Client: The target is a TetR/AcrR family transcriptional regulator C-terminal domain-containing protein from Intestinimonas.

Its sequence: MPANTKTMIAETFFNMAKGKSIDKITVTDLVERCKISRQTFYYHFKDIMDVLEWGMGETAERTLVRSLEASSDREAMGIFVSMMVENRGFLRRLLNSQHREQIERIIVEGLRTYLQKAYQLRAPRHTIDHTDLGLLLDFCAYGLAGILFQVGQQEQVDEKLLTDQLYRMLTGRFFTPSLERP

The starting minibinder: MEEIIRRLQAHPDPLYRRVGSKIAARLARNSDPDSDDYMLTRNYAKLLLERIESGSAQAPALARVVEKYLDQ

Co-folded model of the target and the binder:
């Protein structure tokens, strides 16, 4: 099926969500705005939450692709933080939805998928024992989700400071002394 | 992996055909299939085809990232 239709539906949805609660956006309103049939909508998506999940996945994919062009892991972290900050108003509205619990699960799973792809594409050999990798991905996904939810509540965010803090935490520089030796 | 390369090389978009050919050449000249370069090239090929076939708007940008890597 052509991605053009799914992308158009998702873009229309996100534009509508800028002006009102996602709890008030119905399939009827969305298909009317898109100028498509309900049959066409249901061919692509199960419901409104499916549209949200797909669109957030596209945002994460765009961020990942940009991060692959980064010259350093710190720059890649900055790209991720910038995405968080740019979308914090929308995230705030999502977290006020009656679907909050489902949205939180979508975000955590999306972050886990993002991190797994980033790990594989920036560290192509597994340098971490595979029994540890699953837990590491979960820990980082839930941790970053918590930070993302916190950023969604903030009026001001210092992107450079947040980038430095997350970078140091995820590389162990908060807790790893410079006493490592061969 | 042969199938992924074939589908890229058969794609109507010349960007994807060109990248598919560069992937094939990179993998063919690499003598160690367990090397980081070989594994990364394979992972890029898999991701690129997946994004193309899912209709992701990011597929062209990803293809350019992959091409830049292959040109090094």
């Amino acid at each position: 099926m052509p991605a053009n239709t799914k992308t158009m539906i998702a873009e229309t949805f996100f534009n509508m969500a800028k002006g009102k609660s996602i709890d008030k956006i119905t399939v009827t309103d969305l298909v009317e705005r898109c100028k498509i049939s309900r049959q066409t909508f249901y061919y692509h998506f199960k419901d409104i939450m499916d549209v949200l999940e797909w669109g957030m996945g596209e945002t994460a994919e765009r961020t990942l692709v940009r991060s692959l062009e980064a010259s350093s892991d710190r720059e890649a972290m900055g790209i991720f933080v910038s995405m968080m900050v740019e979308n914090r108003g929308f995230l705030r509205r999502l977290l006020n939805s009656q679907h909050r619990e489902q949205i939180e699960r979508i975000i955590v799973e999306g972050l886990r998928t993002y991190l797994q792809k980033a790990y594989q594409l920036r560290a192509p050999r597994h340098t971490i024992d595979h029994t540890d990798l699953g837990l590491l991905l979960d820990f980082c996904a839930y941790g970053l989700a918590g930070i993302l939810f916190q950023v969604g509540q903030q009026e001001q965010v210092d992107e450079k400071l947040l980038t430095d803090q997350l970078y140091r935490m995820l590389t162990g520089r908060f807790f790893t002394p410079s006493l490592e030796r061969p | 992996m042969e199938e992924i390369i074939r589908r890229l090389q058969a794609h109507p978009d010349p960007l994807y055909r060109r990248v598919g050919s560069k992937i094939a050449a990179r993998l063919a000249r690499n003598s160690d299939p367990d090397s980081d370069d070989y594994m990364l090239t394979r992972n890029y090929a898999k991701l690129l085809l997946e994004r193309i076939e899912s209709g992701s708007a990011q597929a062209p940008a990803l293809a350019r990232v992959v091409e830049k890597y292959l040109d090094q």

Consultant: Every structure and outcome we discuss is a computational prediction, and none has been measured in an assay.

Client: How does M39L+T41V+K46E do? All lie in the binder's helix 3, where M39 rests against the target's P124 and R125, while T41 and K46 have no steady contact.

Consultant: Predicted binding is improved, and this design becomes the parent sequence. L39 only grazes P124, and V41 and E46 stay off the target, so contacts don't explain the gain. An effect on the helix itself is possible, but no single mutation can be credited.

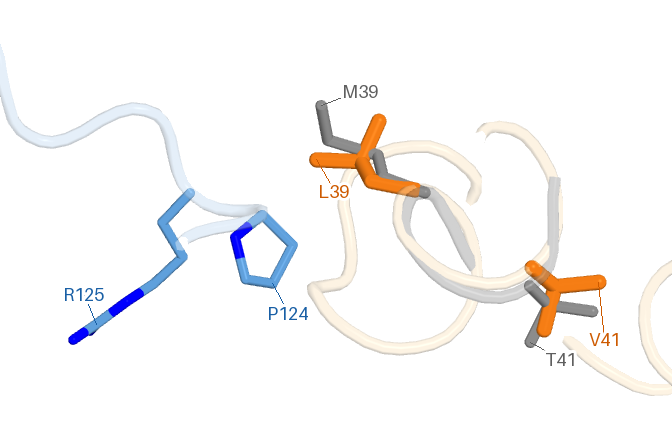
M39L and T41V near the target's P124 and R125, with old side chains in gray, new ones in orange and target residues in blue. Throughout, dashed lines are the polar contacts of just the one model drawn; a bond that most other predictions lack is treated as absent in the text.

Client: What about G55A? This glycine, in the loop after helix 3, makes a backbone hydrogen bond to the target's N4.

Consultant: It scores below the parent sequence, so G55 stays. Alanine keeps the hydrogen bond, which leaves no lost contact to blame. The loop may need a backbone shape that glycine adopts more easily.

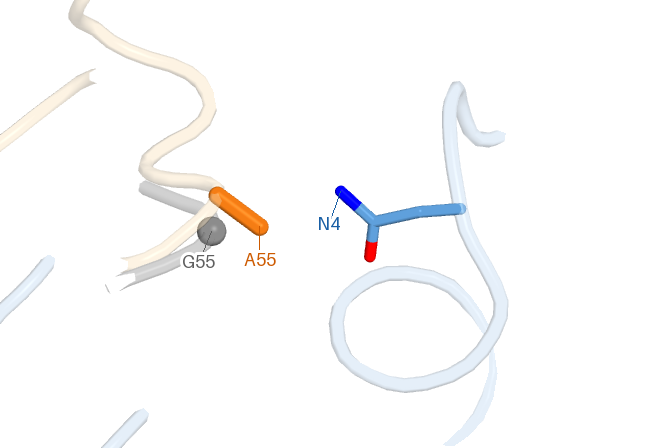
G55A beside the target's N4.

Client: And L47Y? L47, in helix 3, packs against the target's K117 and L121.

Consultant: The modelled interface improves, and Y47 is carried forward. It keeps those neighbors, reaches the target's L64 and hydrogen bonds to its E61. Elsewhere, the binder's E50 gains a salt bridge to K117 and its S56 a hydrogen bond to E61. Its R51 is no longer close to the like-charged K117, though its L40 loses touch with L121. Tyrosine probably suits this mixed surface by offering a ring to the leucines and a hydroxyl to the charged edge.

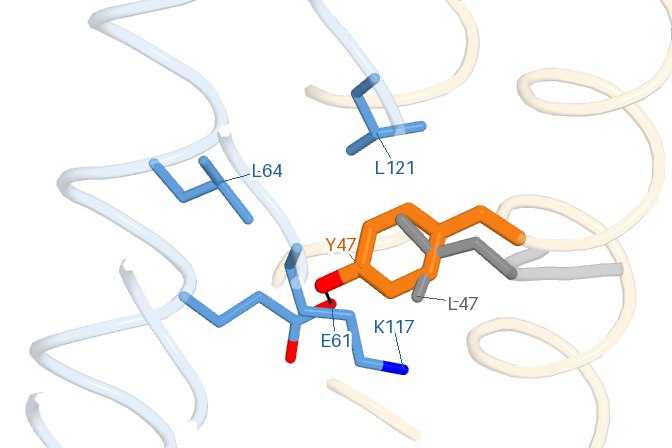
L47Y among the target's E61, L64, K117 and L121.

Client: What happens with Y44E? Y44 sits a helical turn earlier and also leans on the target's L121.

Consultant: Predicted affinity is much lower, and the parent sequence keeps Y44. The design has no reliably placed complex, so I can't describe new contacts. The likely trouble is that a ring covering a hydrophobic residue gives way to a carboxylate, which is costly to shield from water.

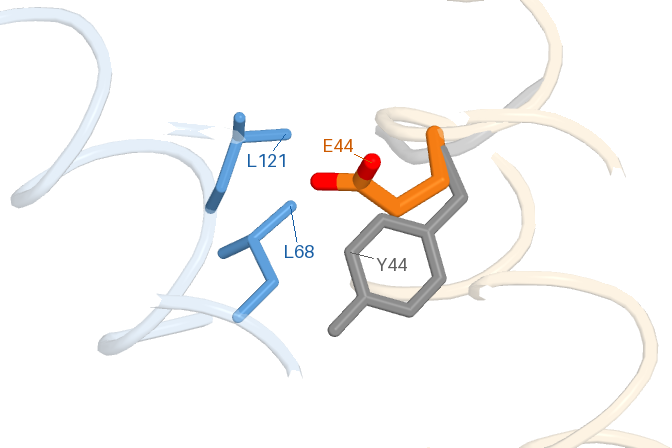
Y44E laid onto the earlier design's pose, with the target's L68 and L121.

Client: Take L39A. In the present parent sequence, L39 lies against the target's loop residues P124 and R125.

Consultant: Predicted binding is essentially unchanged, and L39 is retained. Alanine still touches R125 but not P124. The binder's L40 regains the target's L121, while its S56 loses the hydrogen bond to the target's E61. Bulk at position 39 seems to matter little.

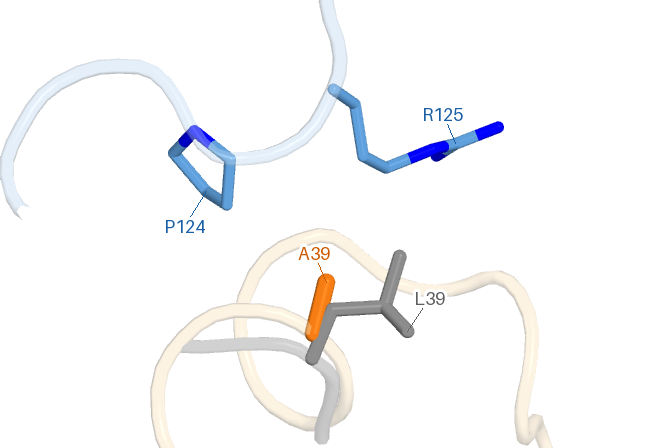
L39A next to the target's P124 and R125.

Client: How about Y47W? The tyrosine packs against the target's L64, K117 and L121 and hydrogen bonds to its E61.

Consultant: This mutation is predicted to destabilize the complex, so Y47 remains. Tryptophan keeps the packing and extends to the target's L68, and the binder's L40 again meets L121, but the bond to E61 is gone. That loss may matter, or the larger ring may fit less comfortably. Touching more of the target does not guarantee a better design.

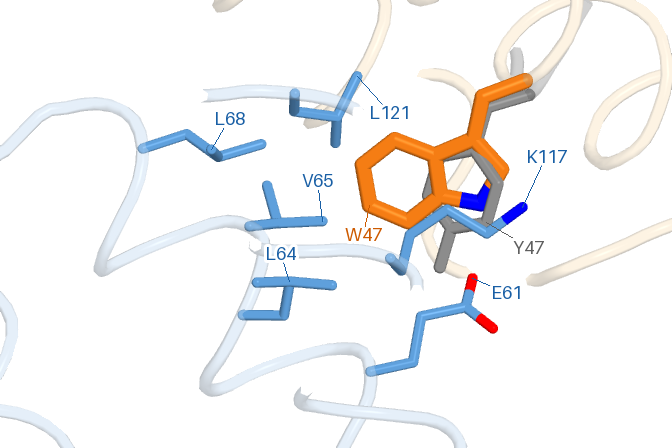
Y47W with the target's E61, L64, V65, L68, K117 and L121.

Client: What does R51M do? R51, in helix 3, packs against the target's E61 and forms a salt bridge with it.

Consultant: Predicted affinity is higher, and M51 joins the parent sequence. Methionine gives up the salt bridge but still lies against E61, and the binder's L40 returns to the target's L121. Perhaps the useful part of arginine here is its nonpolar stem. A salt bridge has to repay the cost of stripping water from its charges, and methionine can pack without bringing a charge of its own.

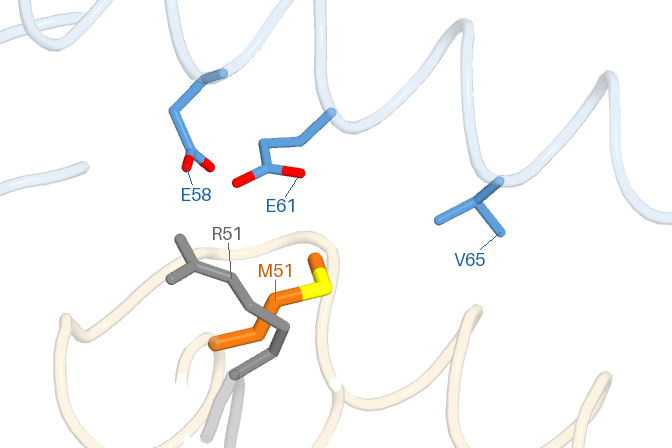
R51M near the target's E58, E61 and V65.

Client: And L39D? The leucine now touches the target's R125.

Consultant: The design scores about level with the parent sequence, which keeps L39. Aspartate merely brushes the target's H126 and forms no salt bridge with R125. With leucine, alanine and aspartate all comparable, this looks like a permissive position at the rim.

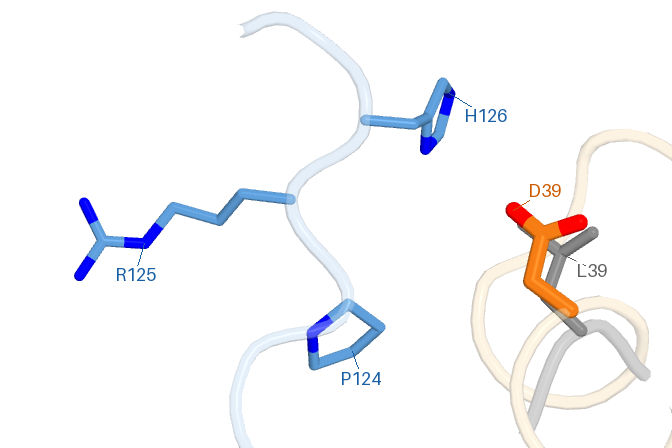
L39D alongside the target's P124, R125 and H126.

Client: What about G55F, at the loop glycine whose backbone bonds to the target's N4?

Consultant: The modelled interface deteriorates, and glycine stays. The ring packs against the target's A3 and K6, but the bond to N4 disappears. Alanine keeps that bond and also falls short, so the shared explanation is more likely that this loop accommodates a side chain poorly.

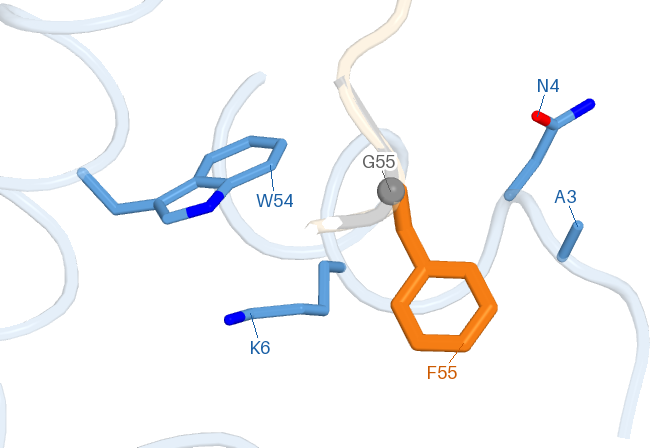
G55F with the target's A3, N4, K6 and W54.

Client: How does Y47S+Q58M+L62T fare? Y47 now packs against the target's L64, K117 and L121, without the E61 bond. In the binder's helix 4, Q58 lies against the target's E61 and R62, and L62 against its V65.

Consultant: Predicted binding is greatly reduced, and none of these is kept. The prediction settles on no trustworthy arrangement of the two proteins. Serine and threonine are smaller and more polar than what they replace, so lost hydrophobic packing on both helices is a plausible cause, though the mutations can't be separated.

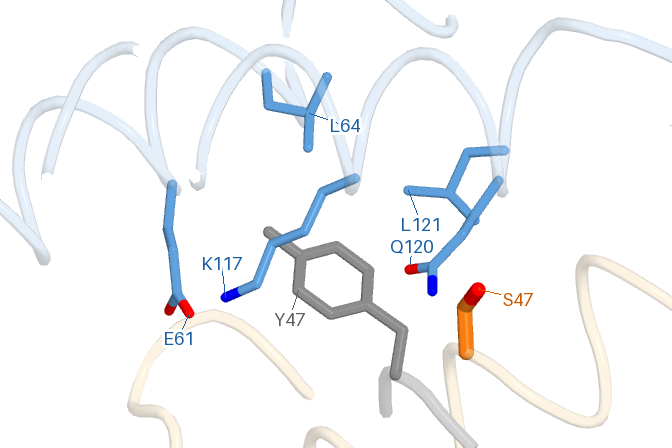
Y47S with the target's E61, L64, K117, Q120 and L121.

Client: And S54I+Q58L+A61V? The binder's S54, at the end of helix 3, makes only glancing contact with the target's K6 and W54. Its Q58 packs against the target's E61 and R62, and its A61 just reaches the target's V65.

Consultant: It scores far below the parent sequence and is dropped. I54 has no steady contact, L58 keeps the glutamine's neighbors, and V61 packs against the target's V65. Meanwhile, the binder's S56 and A57 both lose their hydrogen bonds to the target's E58. The added hydrophobic bulk may displace the loop, but I can't say which mutation is responsible.

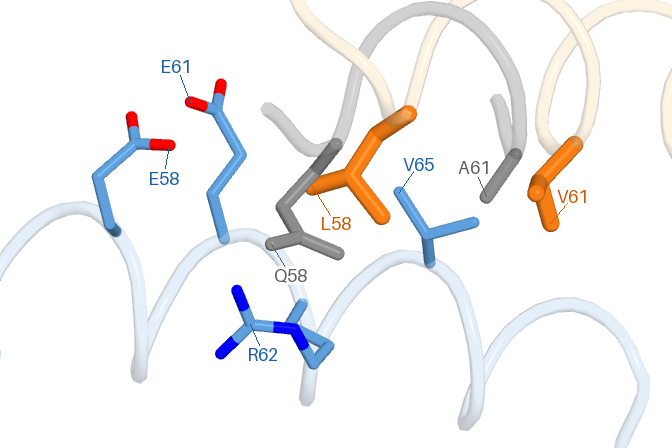
Q58L and A61V near the target's E58, E61, R62 and V65.

Client: What of A57S? This loop alanine hydrogen bonds through its backbone to the target's E58.

Consultant: Predicted affinity hardly moves, so A57 stays. Serine preserves the backbone bond and adds a side-chain bond to the same glutamate, and the binder's N43 packs against the target's Q120. The extra bond may do little more than replace one with water.

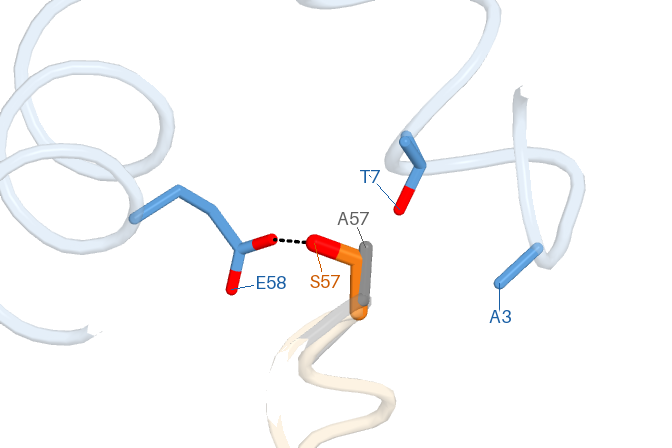
A57S with the target's A3, T7 and E58.

Client: How about E50D? E50, in helix 3, forms a salt bridge with the target's K117.

Consultant: The design scores about the same, and the parent sequence keeps E50. The shorter aspartate has no steady contact with the target, which suggests that this salt bridge contributes little.

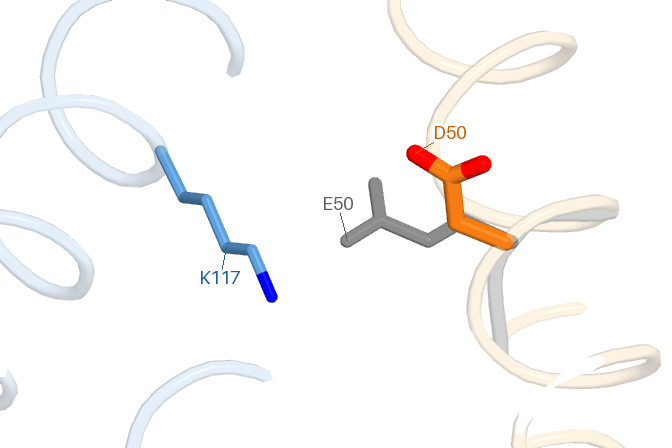
E50D and the target's K117.

Client: And Q58E, at the helix 4 glutamine lying against the target's E61 and R62?

Consultant: Predicted binding is effectively unchanged, so Q58 remains. The new glutamate keeps the packing and forms a salt bridge with the target's R62, but it also sits close to the target's own E58. Attraction and repulsion may roughly cancel.

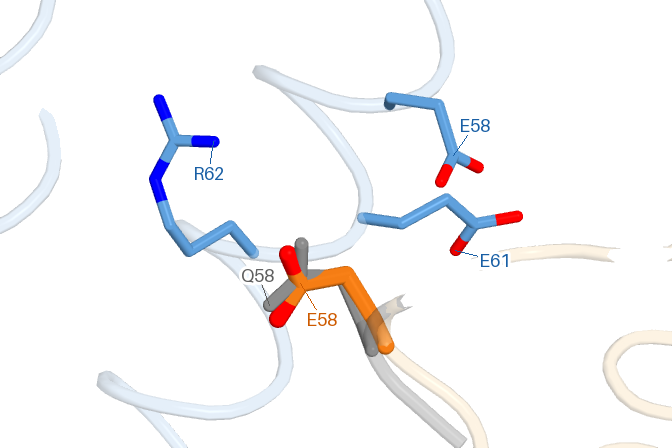
Q58E among the target's E58, E61 and R62.

Client: What happens with N43V+E50K+A57S? The binder's N43, in helix 3, hydrogen bonds to the backbone of the target's Q120. Its E50 pairs with the target's K117, and its A57 backbone bonds to the target's E58.

Consultant: Predicted affinity is lower, and the parent sequence stands. V43 packs against Q120 and L121 but cannot make the side-chain hydrogen bond. K50 has no steady contact, and S57 again adds a bond to the target's E58. A57S alone is neutral, so suspicion falls on the other mutations. Losing the salt bridge is harmless in E50D, which points to the missing N43 bond or to a positive charge near K117, though neither is isolated.

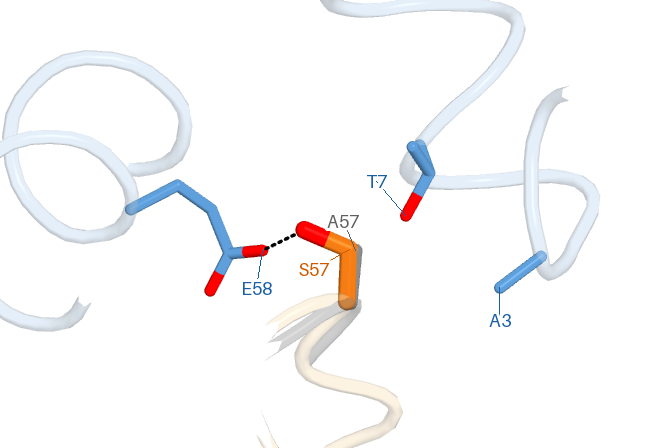
A57S near the target's A3, T7 and E58.

Client: Which design is best overall?

Consultant: The one carrying M39L+T41V+K46E+L47Y+R51M. It scores far above the starting minibinder, and its interface is predicted with confidence.

Its sequence: MEEIIRRLQAHPDPLYRRVGSKIAARLARNSDPDSDDYLLVRNYAEYLLEMIESGSAQAPALARVVEKYLDQ

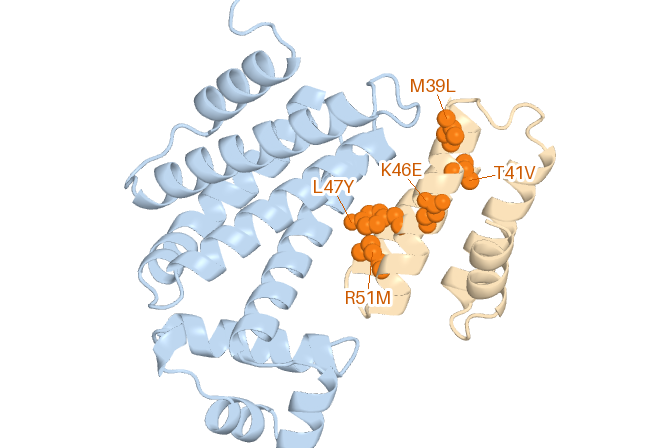
The whole final complex, with the target in pale blue, the binder in pale orange and side chains that differ from the start as orange spheres.

Client: So what does this target want from a binder?

Consultant: The predictions favor hydrophobic coverage of the target's L64 and L121 by helix 3. The binder's L40, Y44 and Y47 gather around L121, and tyrosine at 47 does better than leucine or tryptophan. At 51, methionine is preferred to arginine despite the target's acidic E61 beside it. On helix 4, the binder's L62 meets the target's V65, and its V65 meets the target's L68 and E69, although neither position is varied alone.

In the binder's loop, the predictions favor glycine at 55 and appear to favor keeping the hydrogen bonds from S56 and A57 to the target's E58. N43 is probably worth keeping for its bond to the target's Q120. There is more freedom at binder position 39, and 50 accepts either acid, 57 alanine or serine, and 58 glutamine or glutamate.

They argue against glutamate at 44, alanine or phenylalanine at 55, small polar residues at 47 and 62 together, and combined hydrophobic additions around the loop. They also give little reason to chase salt bridges, since gaining or losing one here is a poor guide to predicted binding.